Interviewer: The target is a SAF domain-containing protein from Paenibacillus, possibly just one domain of it: MDKIMTVSLAFDHKEEGTILVGVNPELDSLSYPEIESKIGDRIILKHDDHETIHEVRSIQISNSMANKKNIGISVGKNITTKDIQVGSVVYSHK

The starting design is a minibinder of 91 residues: NPRRFGAGFYYEIHPIIEKVAKVTIKKLLNFPSLSKETRKEVDKIVKFYYKTKEKAKKASSPKEKNKLYEEVFNSVRDLILILRDAEKAAN

A model of the two together, with the target as the first chain:
Amino acid sequence: MDKIMTVSLAFDHKEEGTILVGVNPELDSLSYPEIESKIGDRIILKHDDHETIHEVRSIQISNSMANKKNIGISVGKNITTKDIQVGSVVYSHK
Amino acid sequence: NPRRFGAGFYYEIHPIIEKVAKVTIKKLLNFPSLSKETRKEVDKIVKFYYKTKEKAKKASSPKEKNKLYEEVFNSVRDLILILRDAEKAAN
Repeated sequence: MDKIMTVSLAFDHKEEGTILVGVNPELDSLSYPEIESKIGDRIILKHDDHETIHEVRSIQISNSMANKKNIGISVGKNITTKDIQVGSVVYSHK
Repeated sequence: NPRRFGAGFYYEIHPIIEKVAKVTIKKLLNFPSLSKETRKEVDKIVKFYYKTKEKAKKASSPKEKNKLYEEVFNSVRDLILILRDAEKAAN
């Protein structure tokens, strides 16, 4: 399983649904297409002993002032931020 | 394959991000054990946050406005990460 990011923020959006935001320094040198390819179509969200699988609806990647990539993943409207623990780890399901 | 958030996304989420920013900035400014170096970094990011918000409010182009709110969003994410590191180090 390839680690994508640790969730630092989650929020709900009227159109995109639940959005997971995080960083992974190991991906900062990769291009947007390379990161999108690593994420793929499904992700595993892991917190403690719980794992859930979610379809990736959309992806947004942006650079901060320090050239750190901010990864945003929409998982749709089947869950809400109430189901998300900050500090959860996102893995590619492939 | 453009699986991207919609146009205007960062502008649309800014009210949520502003609420998070207020809480995060307050916690950082009142955090008793921040190092001198970390306080300098926080002050720099907070100044950038407010300056960029003002630019975003004044921008006339929707594309420029959304890009400036993206920079605002990224600055708040940086503050969140600093706060979490500070909380972890204090435990």

Where do they meet?

Designer: Mostly on the target's strands. Every structure and binding outcome here is computed, not measured. Binder helices 1 and 3 cover a hydrophobic patch made of target L9, F11, I19, V21 and V23, and helix 3 also meets the polar target residues S62, S64 and N70. The binder's N-terminal loop lies along target S58 to Q60.

Interviewer: Would N74T+D78T+I80W disrupt binding to the target?

Designer: Yes, binding is predicted to suffer, so the starting design stays the running best. All three positions are on binder helix 3. N74 originally hydrogen-bonds to target S62, N70 and the N63 backbone, D78 grazes target S64, and I80 rests on target L9. The mutant cannot be placed reliably on the target. Threonine may be too short for those hydrogen bonds, or tryptophan too bulky, but neither is tested alone.

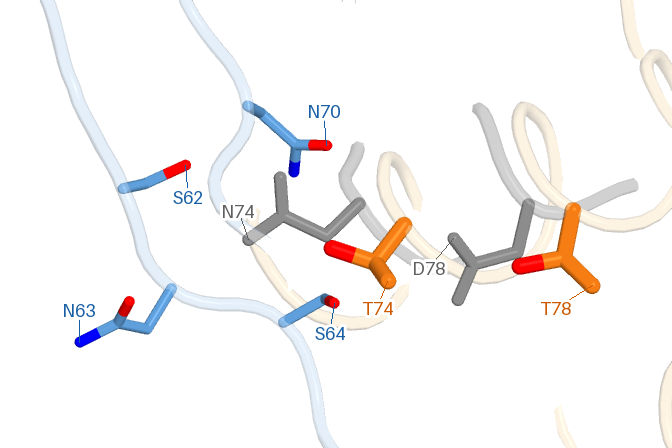
Binder N74T+D78T near target S62, N63, S64 and N70, with old side chains in gray, new ones in orange and target residues in blue. Each close-up shows one of several predicted models, with close polar atoms joined by dashes; the text counts only contacts that most of the models share.

Interviewer: If you tried R4T in the binder, what would you anticipate?

Designer: Essentially no change in predicted binding, and it is not kept. In the binder's loop, R4 forms a salt bridge with target E36, while threonine only brushes target residues such as Y32 and Q60. That charge pair seems to contribute little, as is common for salt bridges exposed to water.

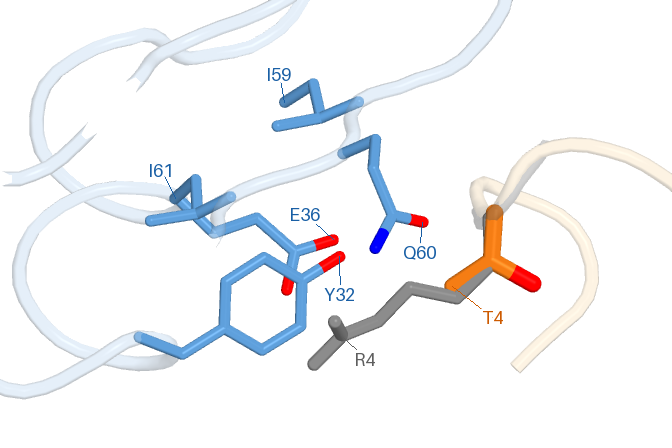
Binder R4T with target Y32, E36, I59, Q60 and I61.

Interviewer: Judge the V20K mutant: does binding drop?

Designer: No, it is predicted to hold steady, and the running best stands. V20, on binder helix 1, hardly reaches target L9. Lysine does lie against it, probably through its long hydrocarbon stem, but the added contact brings no evident benefit.

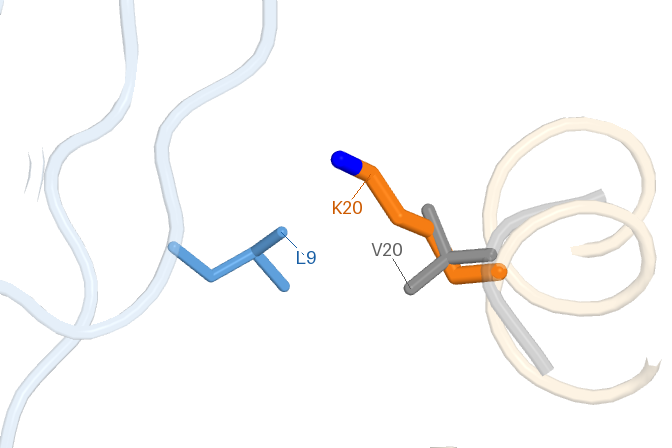
Binder V20K beside target L9.

Interviewer: How does I80Y compare with the running best in affinity?

Designer: It is predicted to outperform it by a wide margin, and becomes the running best. Isoleucine on helix 3 leans on target L9, whereas tyrosine leans on target S8. Elsewhere, binder R4, F5 and E12 gain packing against target Y32, S74 and H13 respectively, while binder F73 leaves target V21. The larger ring may settle the whole binder differently, so the gain need not arise at position 80 itself.

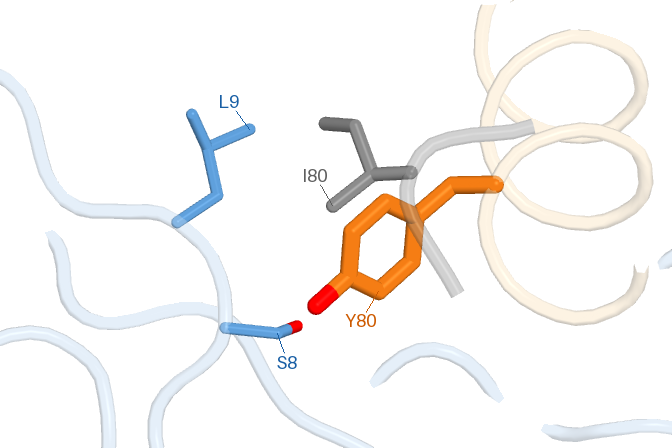
Binder I80Y with target S8 and L9.

Interviewer: Explain briefly how V20R changes binding.

Designer: It leaves modelled binding as it is, so valine stays. Like lysine, arginine turns a marginal touch on target L9 into real packing. This binder position appears to accept long, positive side chains without profiting from them.

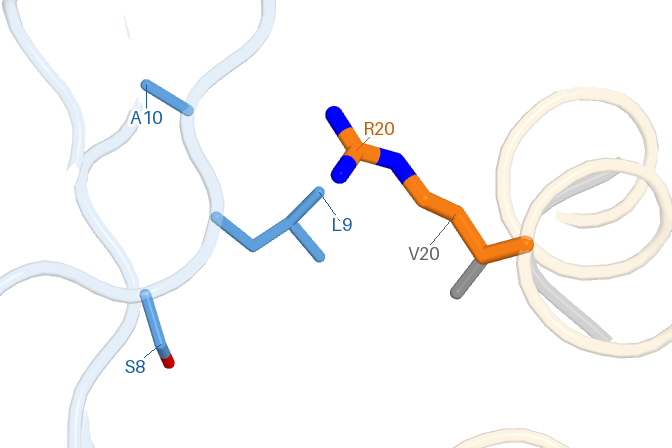
Binder V20R with target S8, L9 and A10.

Interviewer: Would P2E+N74H+R77M disrupt binding?

Designer: Yes, severely in the prediction, and the mutant is dropped. Binder loop position 2 has no lasting contact either way. On helix 3, H74 keeps the hydrogen bond to target S62 but loses those to N70 and the N63 backbone. M77 gives up arginine's hydrogen bonds to target S8 and N70, stays against V21 and N70, and adds L9. Binder Y80 gains a bond to the target S8 backbone. Removing both hydrogen-bond partners of target N70 could be costly, though the mutations cannot be separated here.

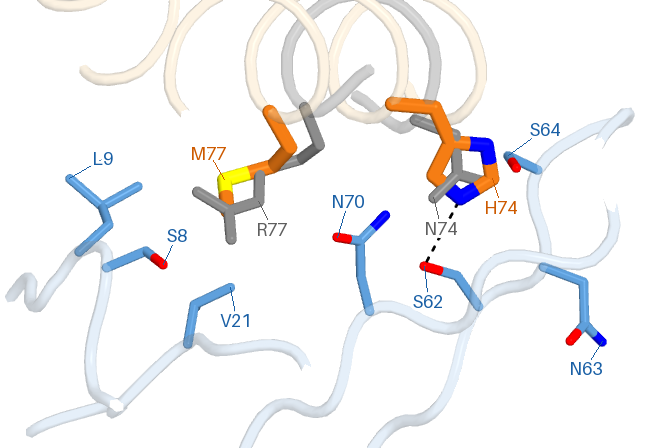
Binder N74H+R77M among target S8, L9, V21, S62, N63, S64 and N70.

Interviewer: What outcome would you anticipate from I13R?

Designer: A steep decline in predicted binding, so it is not carried forward. I13, on binder helix 1, sits against the ring of target F11. With arginine, no dependable arrangement of the complex emerges. My inference is that a long, charged side chain fits poorly where a compact hydrophobic one covers an aromatic surface.

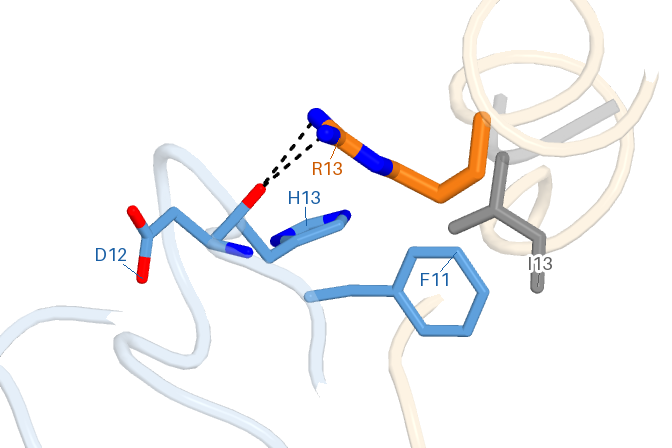
Binder I13R with target F11, D12 and H13.

Interviewer: Judge R4T+R77M+Y80I: does binding drop?

Designer: No, predicted binding climbs, and this becomes the running best. Binder T4 lies against target Y32, as R4 does before the change. M77 again trades hydrogen bonds to target S8 and N70 for contact with L9, while retaining its packing on V21 and N70. Position 80 returns to isoleucine, which only skims target S8. Binder V20 and F73 pick up target L9 and V21 respectively, although some contacts go, including binder D78's hydrogen bond to target S64.

Methionine plausibly suits this hydrophobic patch better than a charged arginine, but it is not isolated. Its presence here does suggest that the fall with P2E+N74H+R77M comes from the other mutations or from the combination, which there includes Y80.

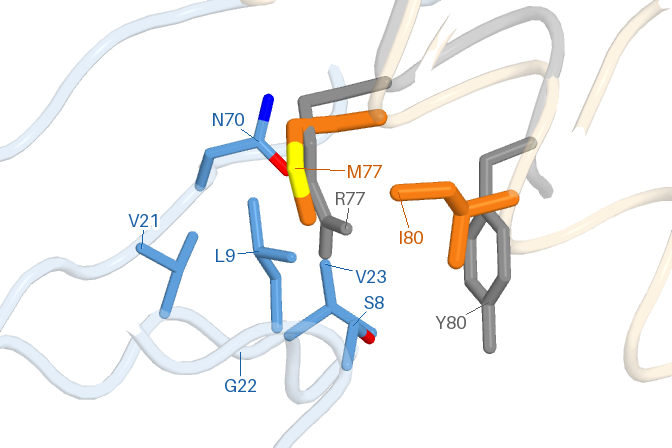
Binder R77M+Y80I with target S8, L9, V21, G22, V23 and N70.

Interviewer: I would like to know how I16F+L81V+R84K compares with the running best.

Designer: It matches it closely in predicted affinity, and is not adopted. On binder helix 1, F16 keeps isoleucine's contact with target F11 and extends to L9. On helix 3, valine at 81 meets target V23 just as leucine does, and position 84 makes only glancing contact as either arginine or lysine. Each mutation preserves hydrophobicity or charge, which may explain the tolerance.

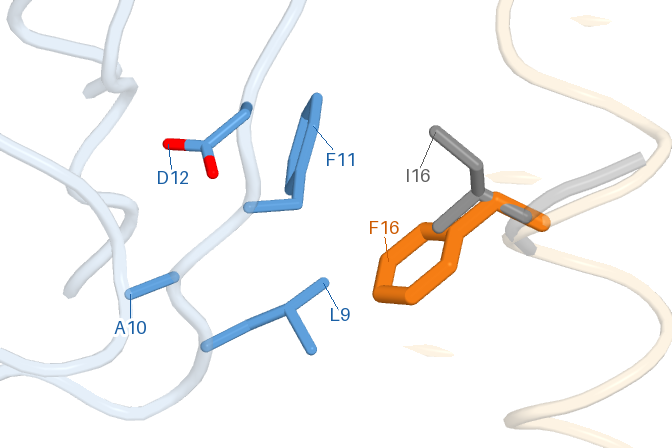
Binder I16F with target L9, A10, F11 and D12.

Interviewer: How does P2S change binding?

Designer: It leaves computed binding where it is, and proline stays. In the running best, binder P2 rests on target Y32. Serine has no stable contact, and neighbouring binder R3 loses its hydrogen bond to the target V56 backbone. Both interactions seem dispensable.

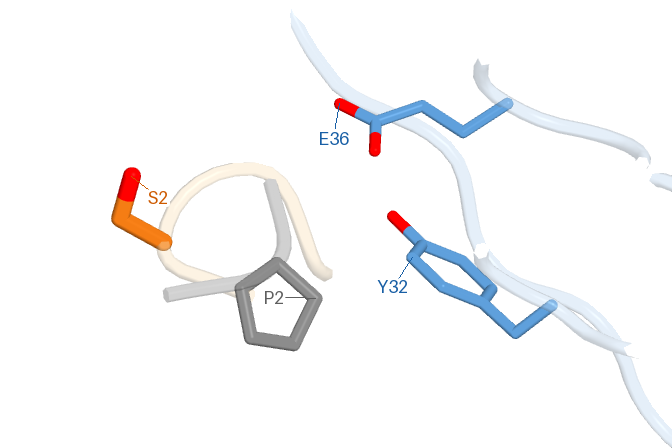
Binder P2S with target Y32 and E36.

Interviewer: Would F9Y+E12Q+D78A disrupt binding?

Designer: Yes, binding is expected to weaken, so the running best is unchanged. F9, on binder helix 1, nestles against target F11, H13 and I19. Tyrosine keeps I19 but exchanges the other two for target Q60. Binder Q12 loses glutamate's hydrogen bond to target H13, and A78 loses a faint touch on target S64. Binder R3 also sheds several contacts. The added hydroxyl may draw the ring away from target F11, but the loosened hold on H13 could matter too.

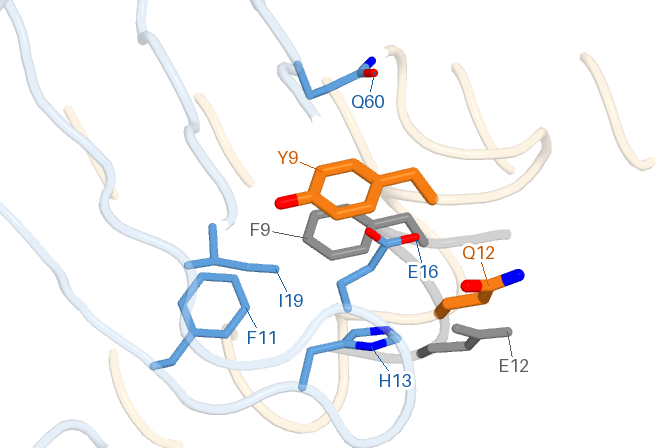
Binder F9Y+E12Q with target F11, H13, E16, I19 and Q60.

Interviewer: If you tried N74D, what would you expect?

Designer: Practically the same predicted binding, so asparagine remains. Aspartate has nearly the same shape and keeps the hydrogen bonds to target S62 and N70. It lacks asparagine's donor group, consistent with losing the bond to the target N63 backbone. Binder D78 gains a hydrogen bond to target S64, while binder R3 loses its links to target E36, V56 and S58, with no apparent net cost.

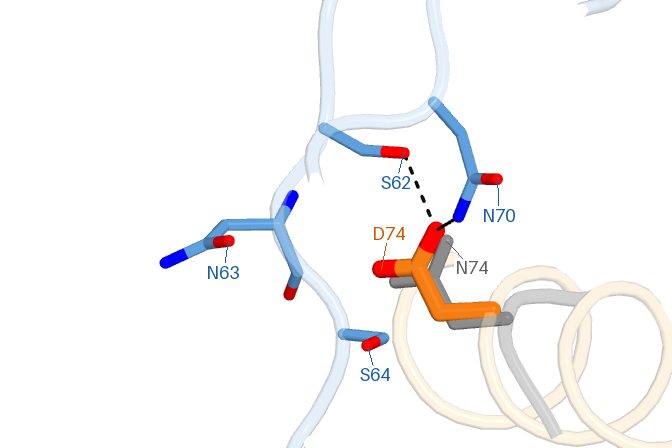
Binder N74D with target S62, N63, S64 and N70.

Interviewer: Judge E12D+N74D+L81V: does binding drop?

Designer: No, it holds steady in the prediction, and the running best stays. Binder D74 again bonds to target S62 and N70, and V81 still meets target V23. The shorter D12 loses the hydrogen bond to target H13, so that bond appears optional. This makes F9Y the likelier cause of the decline with F9Y+E12Q+D78A, without proving it.

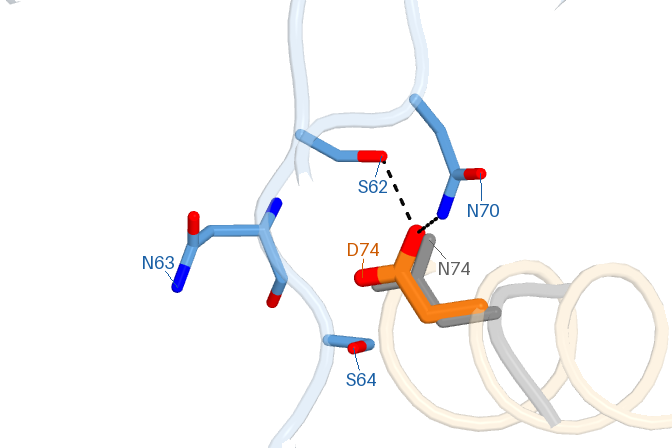
Binder N74D, from the triple mutant, beside target S62, N63, S64 and N70.

Interviewer: How does T4K+F5Q+D78Y compare with the running best in affinity?

Designer: It is predicted to fall far short, and is discarded. F5, in the binder's loop, fits among target E16, I19, S58, I59, Q60, G72 and S74, and its backbone hydrogen-bonds to Q60. Glutamine holds none of these. Binder K4 leaves target Y32 and just grazes E16, Y78 finds no steady partner, and binder R3 loses part of its grip. Replacing a well-enclosed aromatic ring with a flexible polar side chain probably unseats the loop, although the other two mutations may contribute.

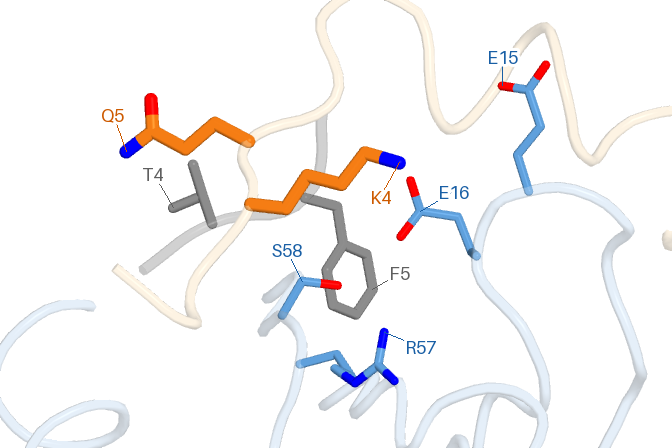
Binder T4K+F5Q with target E15, E16, R57 and S58, the old binder laid onto the new pose.

Interviewer: Explain briefly how N74D+S75A+L81V changes binding.

Designer: It leaves predicted binding much as it is, and is not kept. All three lie on binder helix 3. D74 holds target S62 and N70 without the N63 backbone bond, and V81 maintains contact with target V23. Position 75 has no regular target contact as serine or alanine, so its hydroxyl probably matters little to the interface.

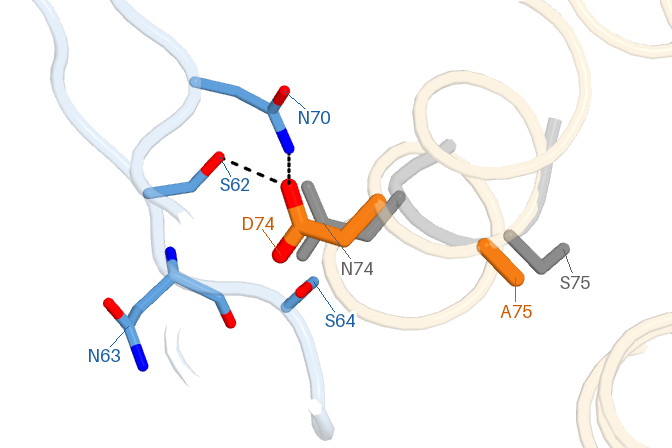
Binder N74D+S75A with target S62, N63, S64 and N70.

Interviewer: Would I16F alone disrupt binding?

Designer: No, modelled binding looks undisturbed, and isoleucine stays. The ring on binder helix 1 touches both target L9 and F11, where isoleucine touches F11 alone. There seems to be room for a larger hydrophobic side chain, but the contacts do not explain why it brings no gain.

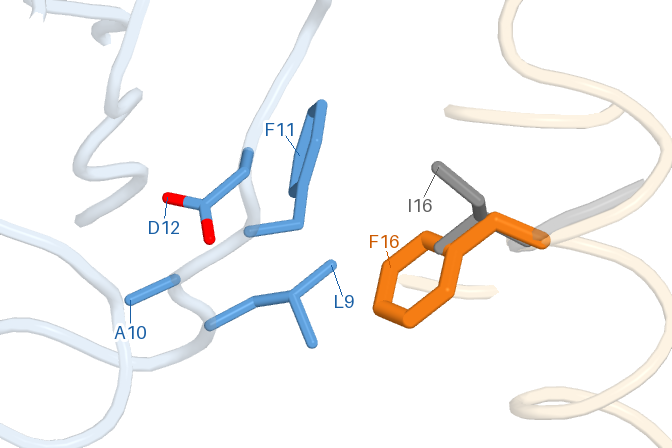
Binder I16F as a single mutation, with target L9, A10, F11 and D12.

Interviewer: Which design is best overall?

Designer: The one produced by R4T+R77M+Y80I: NPRTFGAGFYYEIHPIIEKVAKVTIKKLLNFPSLSKETRKEVDKIVKFYYKTKEKAKKASSPKEKNKLYEEVFNSVMDLILILRDAEKAAN

Because position 80 is back to isoleucine, it differs from the start only by R4T+R77M. It is predicted to bind far better than the start, with a confidently modelled interface. R4T alone changes little, which points toward R77M, though the two could act together.

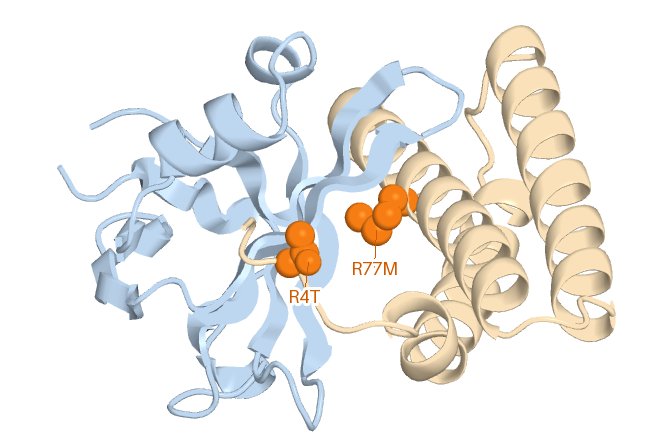
The whole final complex, with the target in pale blue, the binder in pale orange and the side chains changed by R4T+R77M as orange spheres.

Interviewer: What does this target want from a binder?

Designer: The predictions favor an anchored loop, a hydrophobic helical face and a small polar network. In the binder's loop, that means an aromatic F5 lodged between target I19 and Q60, with R3 pairing with target D41 and the I59 backbone. On helix 1, they favor F9 and a nonpolar I13 over target F11. On helix 3, they favor F73 and M77 against target V21, with the methionine also reaching L9, and leucine or valine at 81 against target V23. Binder position 74 suits asparagine or aspartate, either of which bonds to both target S62 and N70.

They argue against arginine at binder position 13. Less directly, since these come from combined mutations, they discourage glutamine at 5, tyrosine at 9, and threonine or histidine at 74. Binder positions 2, 16 and 20 tolerate some variation, but larger side chains at 16 or 20 add contact with target L9 without improving predicted binding.